The target is the GTP-dependent dephospho-CoA kinase of a Hadesarchaea archaeon.

Target sequence: MGEKPALLLPAKIRARLKRPLGRLFPDVGSVIPLIKKLRPPKFITVGDIVSARFLGAGVKPDVVVVDFSVMRAPAPSSVRAQIESFNVNTIRVKNPAGILTADLQKALMDAEPPVKIVVEGEEDLAVLPAVISSPLGSVVVYGQPGEGLVLVEVTEEKLMEFKDIVKDFKPVNKS

Starting minibinder sequence: MDWPDAYERAYEYYRRRALEAKAAGADPEAEARRYQRLMVRGGGFPRRIAERMVEAAYEVFGSERLLRLLERLLREVYR

Here is the predicted structure of the unmutated complex.
């Protein structure tokens, strides 16, 4: 059983990730009509608030990625309750800040929808393997602090872009 | 309007894609080459989603040769 190395987030890439990686929308209500029209083969949400909002609207993601924290505090009880009421298989993974772990990458690669992935640590880097691991036509939605929601439609161009971003991470291996 | 599960949405999506390709003049072997690229380069492409893609392509094109090629690709990618 081989283990892929964890990937360290370089400062250059952290700066890049402060800009939206896809199309920006003000709220869940503005995204829902588009998602229903696209009928994506896989729909993933990353983040507690965005996940709870889509679940509450009855547009259930196939994969929900959460850490039960909002702005470095425990997620509000209503947000947590909404996510917990989504009665599907749950996978728990560790992902410390500033790292993209092999376990998180594998969970997103291997998980059979529908599934919740509960991250011990920080889940925001999950958008990268979520896009990379998804079939063309899939949709990933995540929260952009202070700006709204970002929708990424998985196209060949986005796959190449996201793979290039991850290529600049440094393996946590000493040589 | 219902929100179908991922497997039904995948079938619908890939059926649309196959119909568009057929209308554009693509032949079954050209589509098999495209699907090979998607399966290999897509990473993390769940088997059941890939099976829905194959099912949709076969239904649209009706080619036994395409079906055999895609089923072989599924076995190679998801051994």
């Amino acid at each position: 059983m081989g283990e892929k190395p964890a990937l360290l987030l370089p400062a250059k890439i952290r700066a890049r990730l402060k800009r939206p990686l896809g199309r920006l929308f003000p709220d869940v209500g503005s995204v829902i009509p588009l998602i229903k029209k696209l009928r994506p083969p896989k729909f993933i949400t990353v983040g507690d608030i965005v996940s709870a909002r889509f679940l509450g609207a009855g547009v259930k993601p196939d994969v929900v990625v959460v850490d039960f924290s909002v702005m470095r505090a425990p997620a509000p009880s209503s947000v947590r309750a909404q996510i917990e009421s989504f009665n599907v298989n749950t996978i728990r993974v560790k992902n410390p800040a500033g790292i993209l772990t092999a376990d998180l990458q594998k969970a997103l690669m291997d998980a059979e929808p529908p599934v919740k992935i509960v991250v011990e640590g920080e889940e925001d880097l999950a958008v990268l393997p979520a896009v990379i691991s998804s079939p063309l036509g899939s949709v990933v939605v995540y929260g952009q602090p202070g700006e709204g929601l970002v929708l990424v439609e998985v196209t060949e161009e986005k796959l190449m872009e996201f793979k290039d971003i991850v290529k600049d991470f440094k393996p946590v291996n000493k040589s | 309007m219902d929100w179908p599960d991922a497997y039904e949405r995948a079938y619908e999506y890939y059926r649309r894609r196959a119909l568009e390709a057929k209308a554009a003049g693509a032949d079954p072997e050209a589509e098999a080459r495209r699907y090979q690229r998607l399966m290999v380069r897509g990473g993390g492409f769940p088997r059941r989603i890939a099976e829905r893609m194959v099912e949709a392509a076969y239904e649209v094109f009706g080619s036994e040769r395409l079906l055999r090629l895609l089923e072989r690709l599924l076995r190679e990618v998801y051994r």

All structures and changes in binding described here are computational predictions, not experimental observations.

For E12A, the first step, the model expects binding to hold. In helix 1 of the binder, E12 forms a salt bridge with target R39, which alanine only grazes. The hydrogen bond from binder Y7 to target E112 also disappears, so neither polar contact seems essential. The starting design remains the incumbent, the best design so far and the one on which the next substitutions are made.

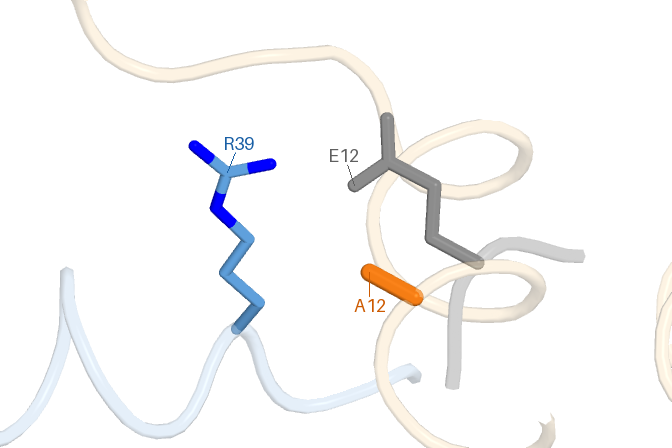
E12A beside target R39, with the old side chain in gray, the new one in orange and the target residue in blue. Dashes in these pictures mark polar contacts in a single prediction; a bond that most other predictions lack is treated as absent in the text.

The predicted interface of R41E/F61Y is about as good as that of the incumbent, which stays in place. Binder R41, in a loop, lies at the edge of contact with target K163, and the glutamate replacing it makes a backbone hydrogen bond to that residue. Such a bond need not depend on the new negative charge. Binder position 61, in helix 3, has no lasting contact with the target whichever ring it carries.

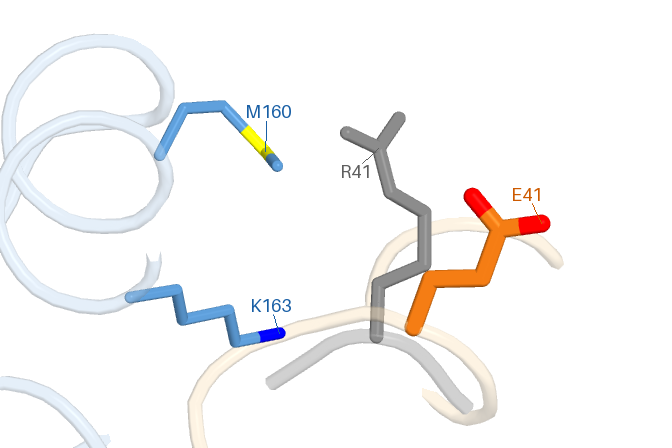
R41E with target M160 and K163.

Modelled binding with G44S/F45L holds, and the pair is not retained. Where the binder's loop glycine only skims the target, serine packs against target M109 and hydrogen-bonds to the backbone of S133. Leucine preserves the phenylalanine's contact with target P135, and binder R41 gains packing against target L159. The added contacts bring no evident benefit, but P135 does not appear to require an aromatic partner.

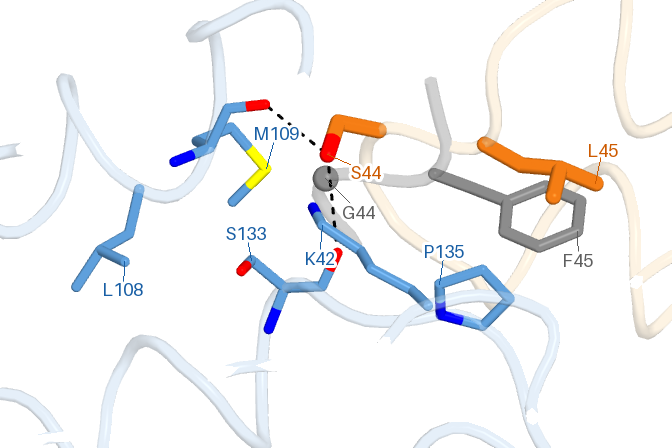
G44S/F45L with target K42, L108, M109, S133 and P135.

The G43Y/G44S variant is predicted to engage the target about as strongly as the incumbent, and does not displace it. Tyrosine exchanges the light contacts of binder G43 for packing against target L159, while serine again bonds to the backbone of target S133 and rests against S133 and S134. The loop can thus accept some side chains, although losing glycine's conformational freedom may offset what they add.

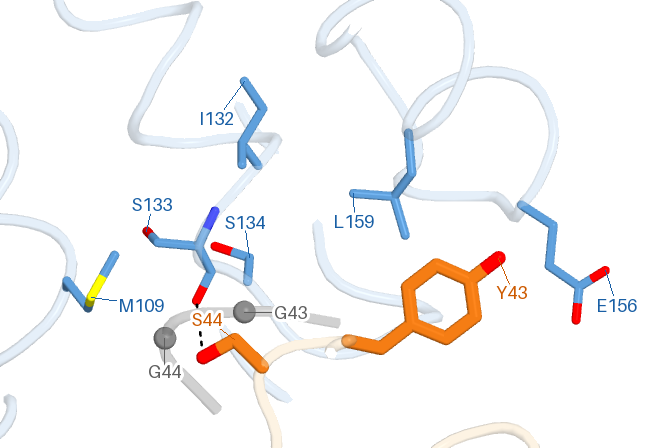
G43Y/G44S with target M109, I132, S133, S134, E156 and L159.

For A6P/R9L/F45M/R48Y, the model expects binding to fall sharply, and the set is discarded. The variant cannot be placed reliably, so only the former contacts offer clues. In helix 1, binder A6 packs against target D62, while R9 lies along target R39, hydrogen-bonds to the backbone of P40 and pairs with the charge of D62. Binder F45 covers target P135, and R48 in helix 3 forms a salt bridge with target E112. Removing both arginines from their acidic partners is a plausible cause, but no substitution is isolated.

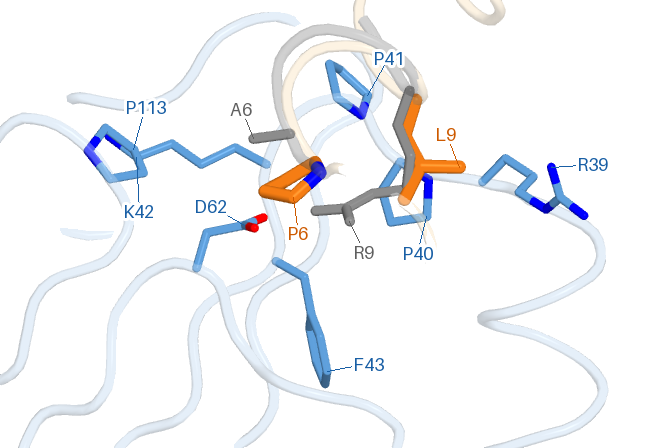
R9L and A6P, superimposed on the earlier pose, with target R39, P40, P41 and D62.

The computed interface of P4V/Y7M is much poorer than the incumbent's, with no dependable binding mode, and the pair is rejected. Binder P4, in the N-terminal loop, packs against target R39, and Y7 in helix 1 hydrogen-bonds to target E112 and the backbone of P113. Valine lacks proline's backbone constraint and methionine lacks tyrosine's ring and hydroxyl. Either could matter, although the bond to E112 is lost without penalty in the first step.

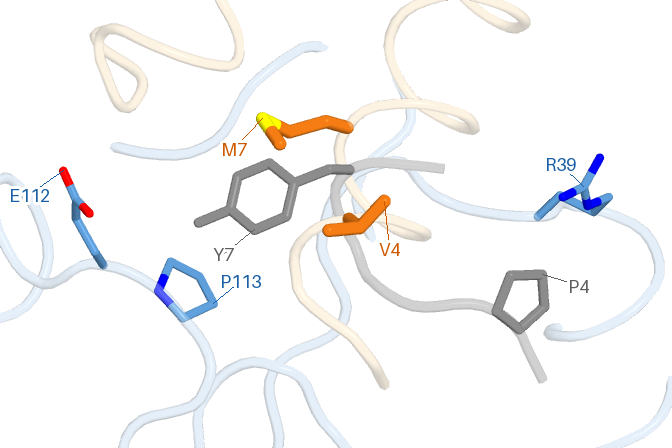
P4V/Y7M with target R39, E112 and P113.

Predicted binding with L38V/F45L improves, and this variant becomes the incumbent. Shortening binder L38 in helix 2 largely withdraws it from target L136, while L45 maintains the packing against target P135. Binder R41 now lies against target L136 and forms a salt bridge with E156, and binder Y13 gains contact with target R39; the bond from binder Y7 to target E112 is lost. The smaller side chains may let their neighbours settle more favorably. F45L is neutral alongside G44S, which hints at a role for L38V or for the combination.

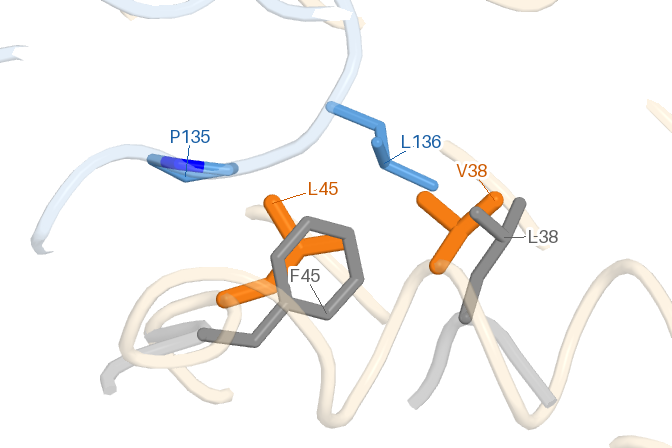
L38V/F45L with target P135 and L136, the old binder superimposed on the new pose.

The A6P/E31R/I49M/M53L variant is predicted to engage the target more strongly than the incumbent, and all four substitutions are carried forward. From helix 3, binder M49 reaches target P41, which isoleucine does not steadily touch; a longer, flexible nonpolar chain suits a proline ring. Binder P6, like the alanine before it, only brushes target P41 and D62, and binder positions 31 and 53, in helices 2 and 3, make no stable contact. Binder D2 gains a backbone hydrogen bond to target R39 as Y13 loses its packing there, and binder Y14 recovers its original bond to the backbone of target L136. M49 offers the most direct explanation, though the credit cannot be divided. Proline is evidently tolerated at position 6, so A6P alone is unlikely to explain the fifth step.

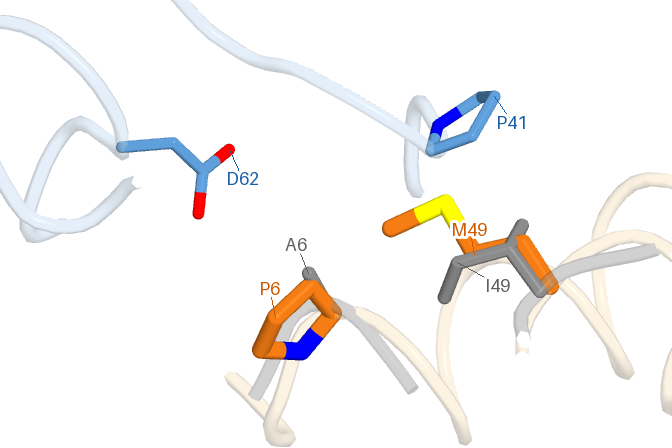
A6P and I49M with target P41 and D62.

For Y14L, the model expects binding to fall steeply, so tyrosine stays. From helix 1, binder Y14 packs against target P41 and hydrogen-bonds to the backbone of L136, linking two target loops. Leucine packs only against L136, and the binder adopts a different pose. This single substitution suggests that tyrosine's reach, ring or hydroxyl helps set the binder's orientation.

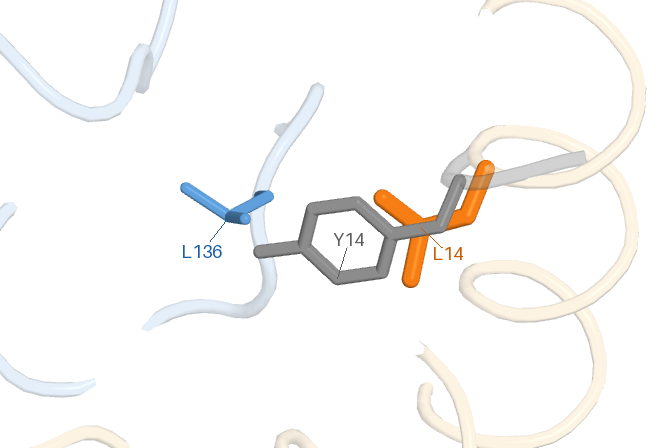
Y14L with target L136, the old binder superimposed on the new pose.

The modelled interface of W3L is far worse than the incumbent's, and the substitution is dropped. Binder W3 extends from the N-terminal loop to lie among target I35, K36, P40, F43 and V59, and hydrogen-bonds to the backbone of K60. Leucine has neither the breadth of the indole nor its hydrogen-bond donor. The variant has no well-defined position on the target, consistent with W3 serving as an anchor.

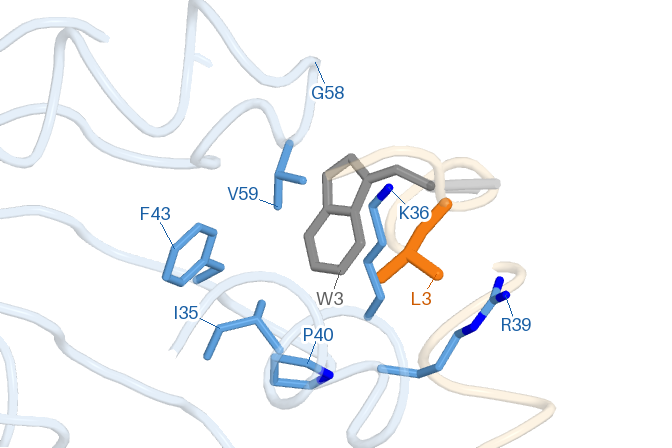
W3L, superimposed on the earlier pose, with target I35, K36, P40, F43 and V59.

Computed binding with E12L/G44S worsens greatly, leaving the incumbent unchanged. Binder L12 still packs against target R39 but cannot form the salt bridge, and S44 only grazes target S133 and P135. Binder D2 and P4 lose their hydrogen bond and packing with R39, and binder R41 loses its salt bridge with target E156. New contacts from binder R9, Y13 and G43 to target P40, L136 and S134, respectively, do not compensate. Since E12A and both earlier G44S pairs are neutral in the starting design, neither the missing charge nor the serine is a sufficient explanation. A wider disturbance around R39 in this background may be responsible.

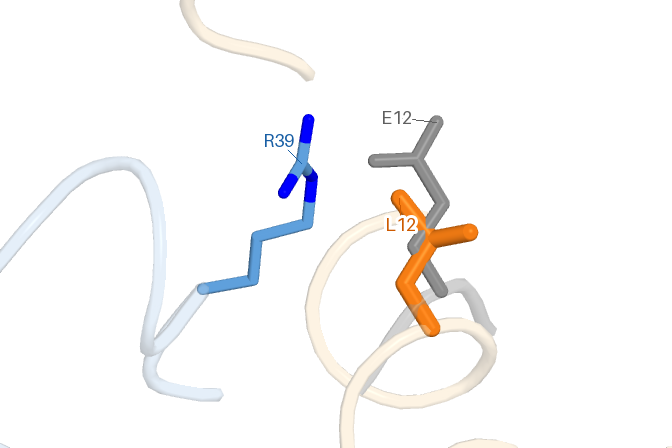
E12L with target R39.

The R41A variant is predicted to bind more strongly than the incumbent, and replaces it. This binder loop position gives up its salt bridge with target E156, and the alanine packs against target L136. A compact nonpolar group may suit that leucine better than a long charged chain, whose ion pair must repay the costs of ordering and desolvation. Removing the positive charge is not always enough, as the neutral R41E/F61Y step indicates.

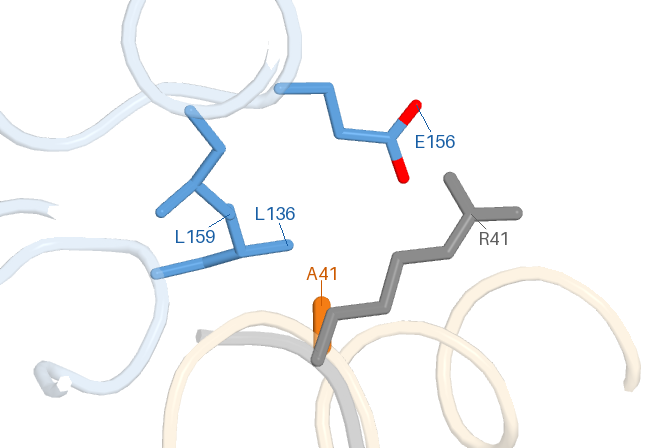
R41A with target L136, E156 and L159.

For G44W/E71R, the model expects binding to fall markedly and finds no convincing arrangement of the complex; neither substitution is kept. Binder G44 only just reaches target P135, and E71 in helix 4 has no persistent contact. Tryptophan may be too large for a loop running so near the target, although an indirect effect of the charge reversal cannot be excluded.

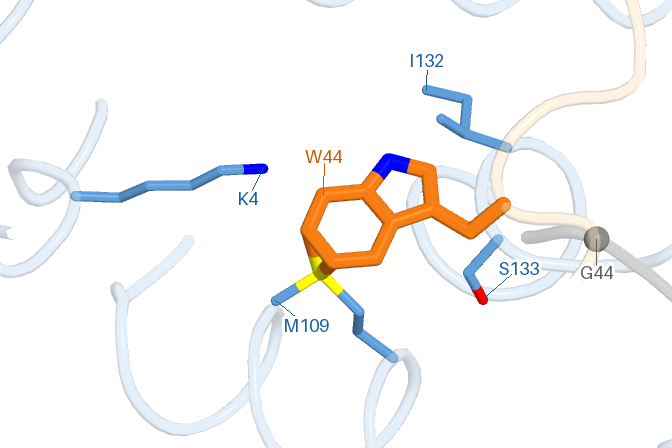
G44W with target K4, M109, I132 and S133.

The predicted interface of P4F/G44F is much weaker than the incumbent's, with the binder's placement uncertain, and the pair is set aside. It replaces the binder proline that rests on target R39 and puts a ring in place of the glycine near target P135. Both variants that remove P4 fare badly, as do both with an aromatic residue at position 44, so either substitution could be responsible.

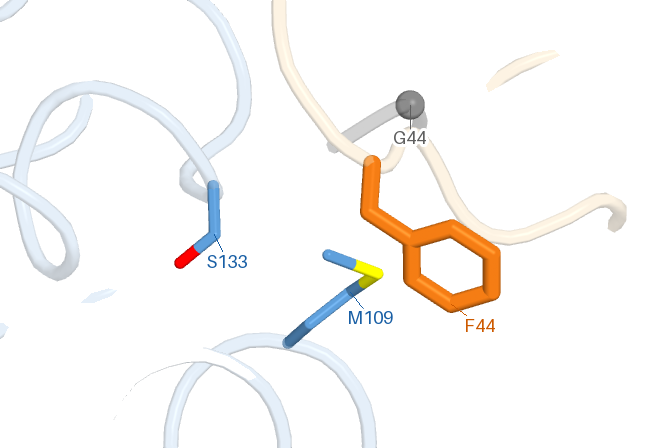
G44F with target M109 and S133.

Modelled binding with A10V/R37T/V38S/L45V worsens severely, no reliable pose emerges, and the incumbent stands. In helix 2, binder R37 forms a salt bridge with target E156 and V38 lightly touches target L136. Binder L45 packs against target P135, and A10 in helix 1 skims target P41. Lost charge pairing, reduced nonpolar surface and β-branched residues within helices could all contribute, and this step cannot separate them.

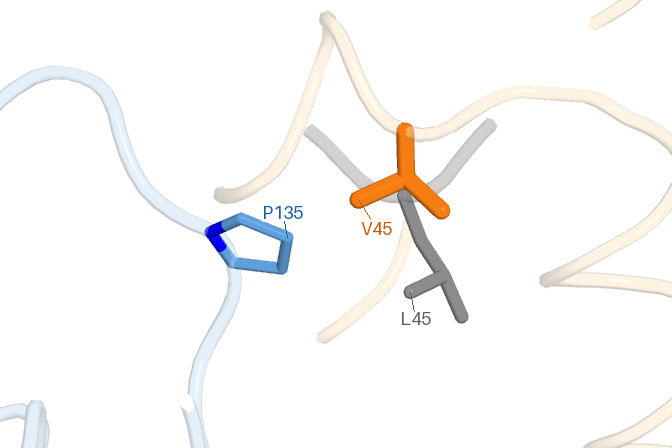
L45V, superimposed on the earlier pose, with target P135.

The Y13F variant is expected to engage the target about as strongly as the incumbent, and is not adopted. Phenylalanine at this helix 1 position packs against target P41 and G137 just as tyrosine does, suggesting that the ring is the useful part. Binder Y14 loses its bond to the backbone of target L136 at no apparent cost, so the earlier result for Y14L may owe more to shape and packing than to that bond.

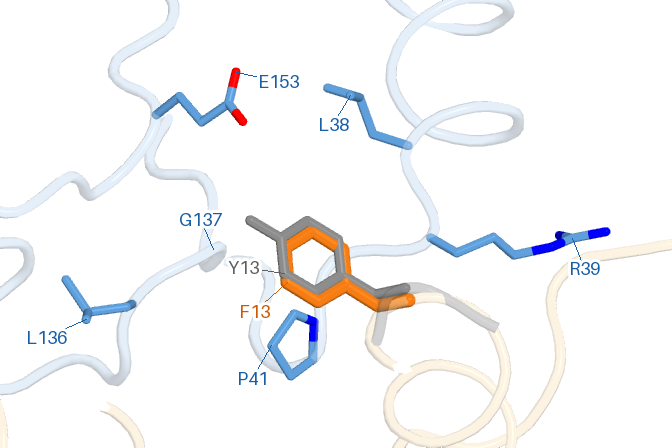
Y13F with target L38, R39, P41, L136, G137 and E153.

For R9K/R16Y/R37M/G42A, the model expects binding to fall heavily and cannot dock the binder with confidence, so the set is rejected. Binder R9 engages target R39, P40 and D62. Binder R16, also in helix 1, hydrogen-bonds to the backbones of target K37 and L38 and packs against the latter, while binder R37 pairs with target E156. Binder G42 sits in the loop, lightly touching target I132, S133, S134 and L159. Lysine preserves a charge, but none of the replacements reproduces arginine's array of hydrogen-bond donors. That loss is a reasonable explanation, as is crowding by the new methyl group at position 42.

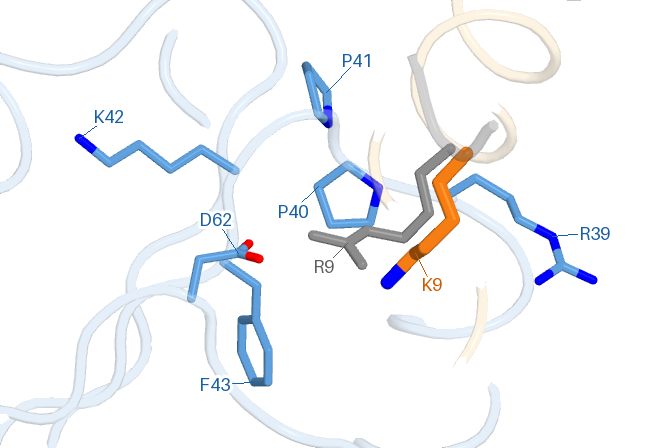
R9K, superimposed on the earlier pose, with target R39, P40, P41 and D62.

The best design overall is the incumbent established by R41A. It carries A6P/E31R/L38V/R41A/F45L/I49M/M53L and is predicted to bind far better than the starting design, through a confidently modelled interface.

Final minibinder sequence: MDWPDPYERAYEYYRRRALEAKAAGADPEARARRYQRVMVAGGGLPRRMAERLVEAAYEVFGSERLLRLLERLLREVYR

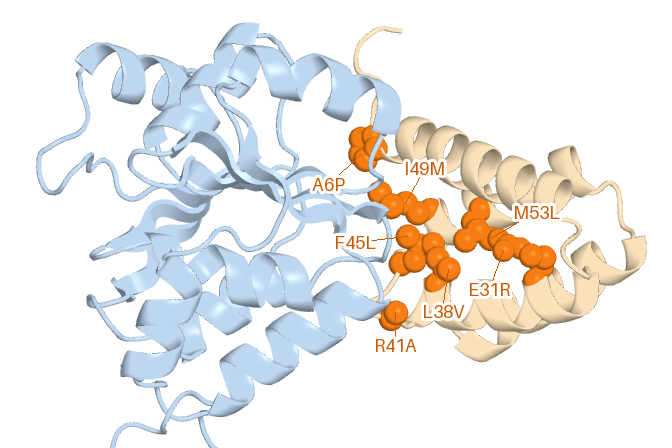
The final complex, with the target in pale blue, the binder in pale orange and the side chains that differ from the start as orange spheres.

Against this target, the predictions favor a binder that covers two target loops, R39 to P41 and S134 to L136, and anchors a tryptophan beside the first. The clearest preferences are for binder W3, among target I35, K36, P40, F43 and V59, and for binder Y14 between the loops; leucine serves at neither position. At binder position 13, either tyrosine or phenylalanine covers target P41 and G137. Nonpolar side chains of modest size complete the packing, with binder A41 against target L136, L45 against target P135 and M49 against target P41, although only the alanine's benefit is shown in isolation.

The predictions also favor keeping binder R9, R16 and R37, which meet target D62, exposed backbone and E156, and binder P4 against target R39, with the caveat that this evidence comes from combined substitutions. On similarly qualified grounds, they disfavor aromatic residues at binder position 44 and the pairing of E12L with G44S. Extra polar contacts are not rewarded for their own sake: the salt bridge from binder position 12 is dispensable in the starting design, and at position 41 predicted binding improves when a salt bridge gives way to a small nonpolar contact.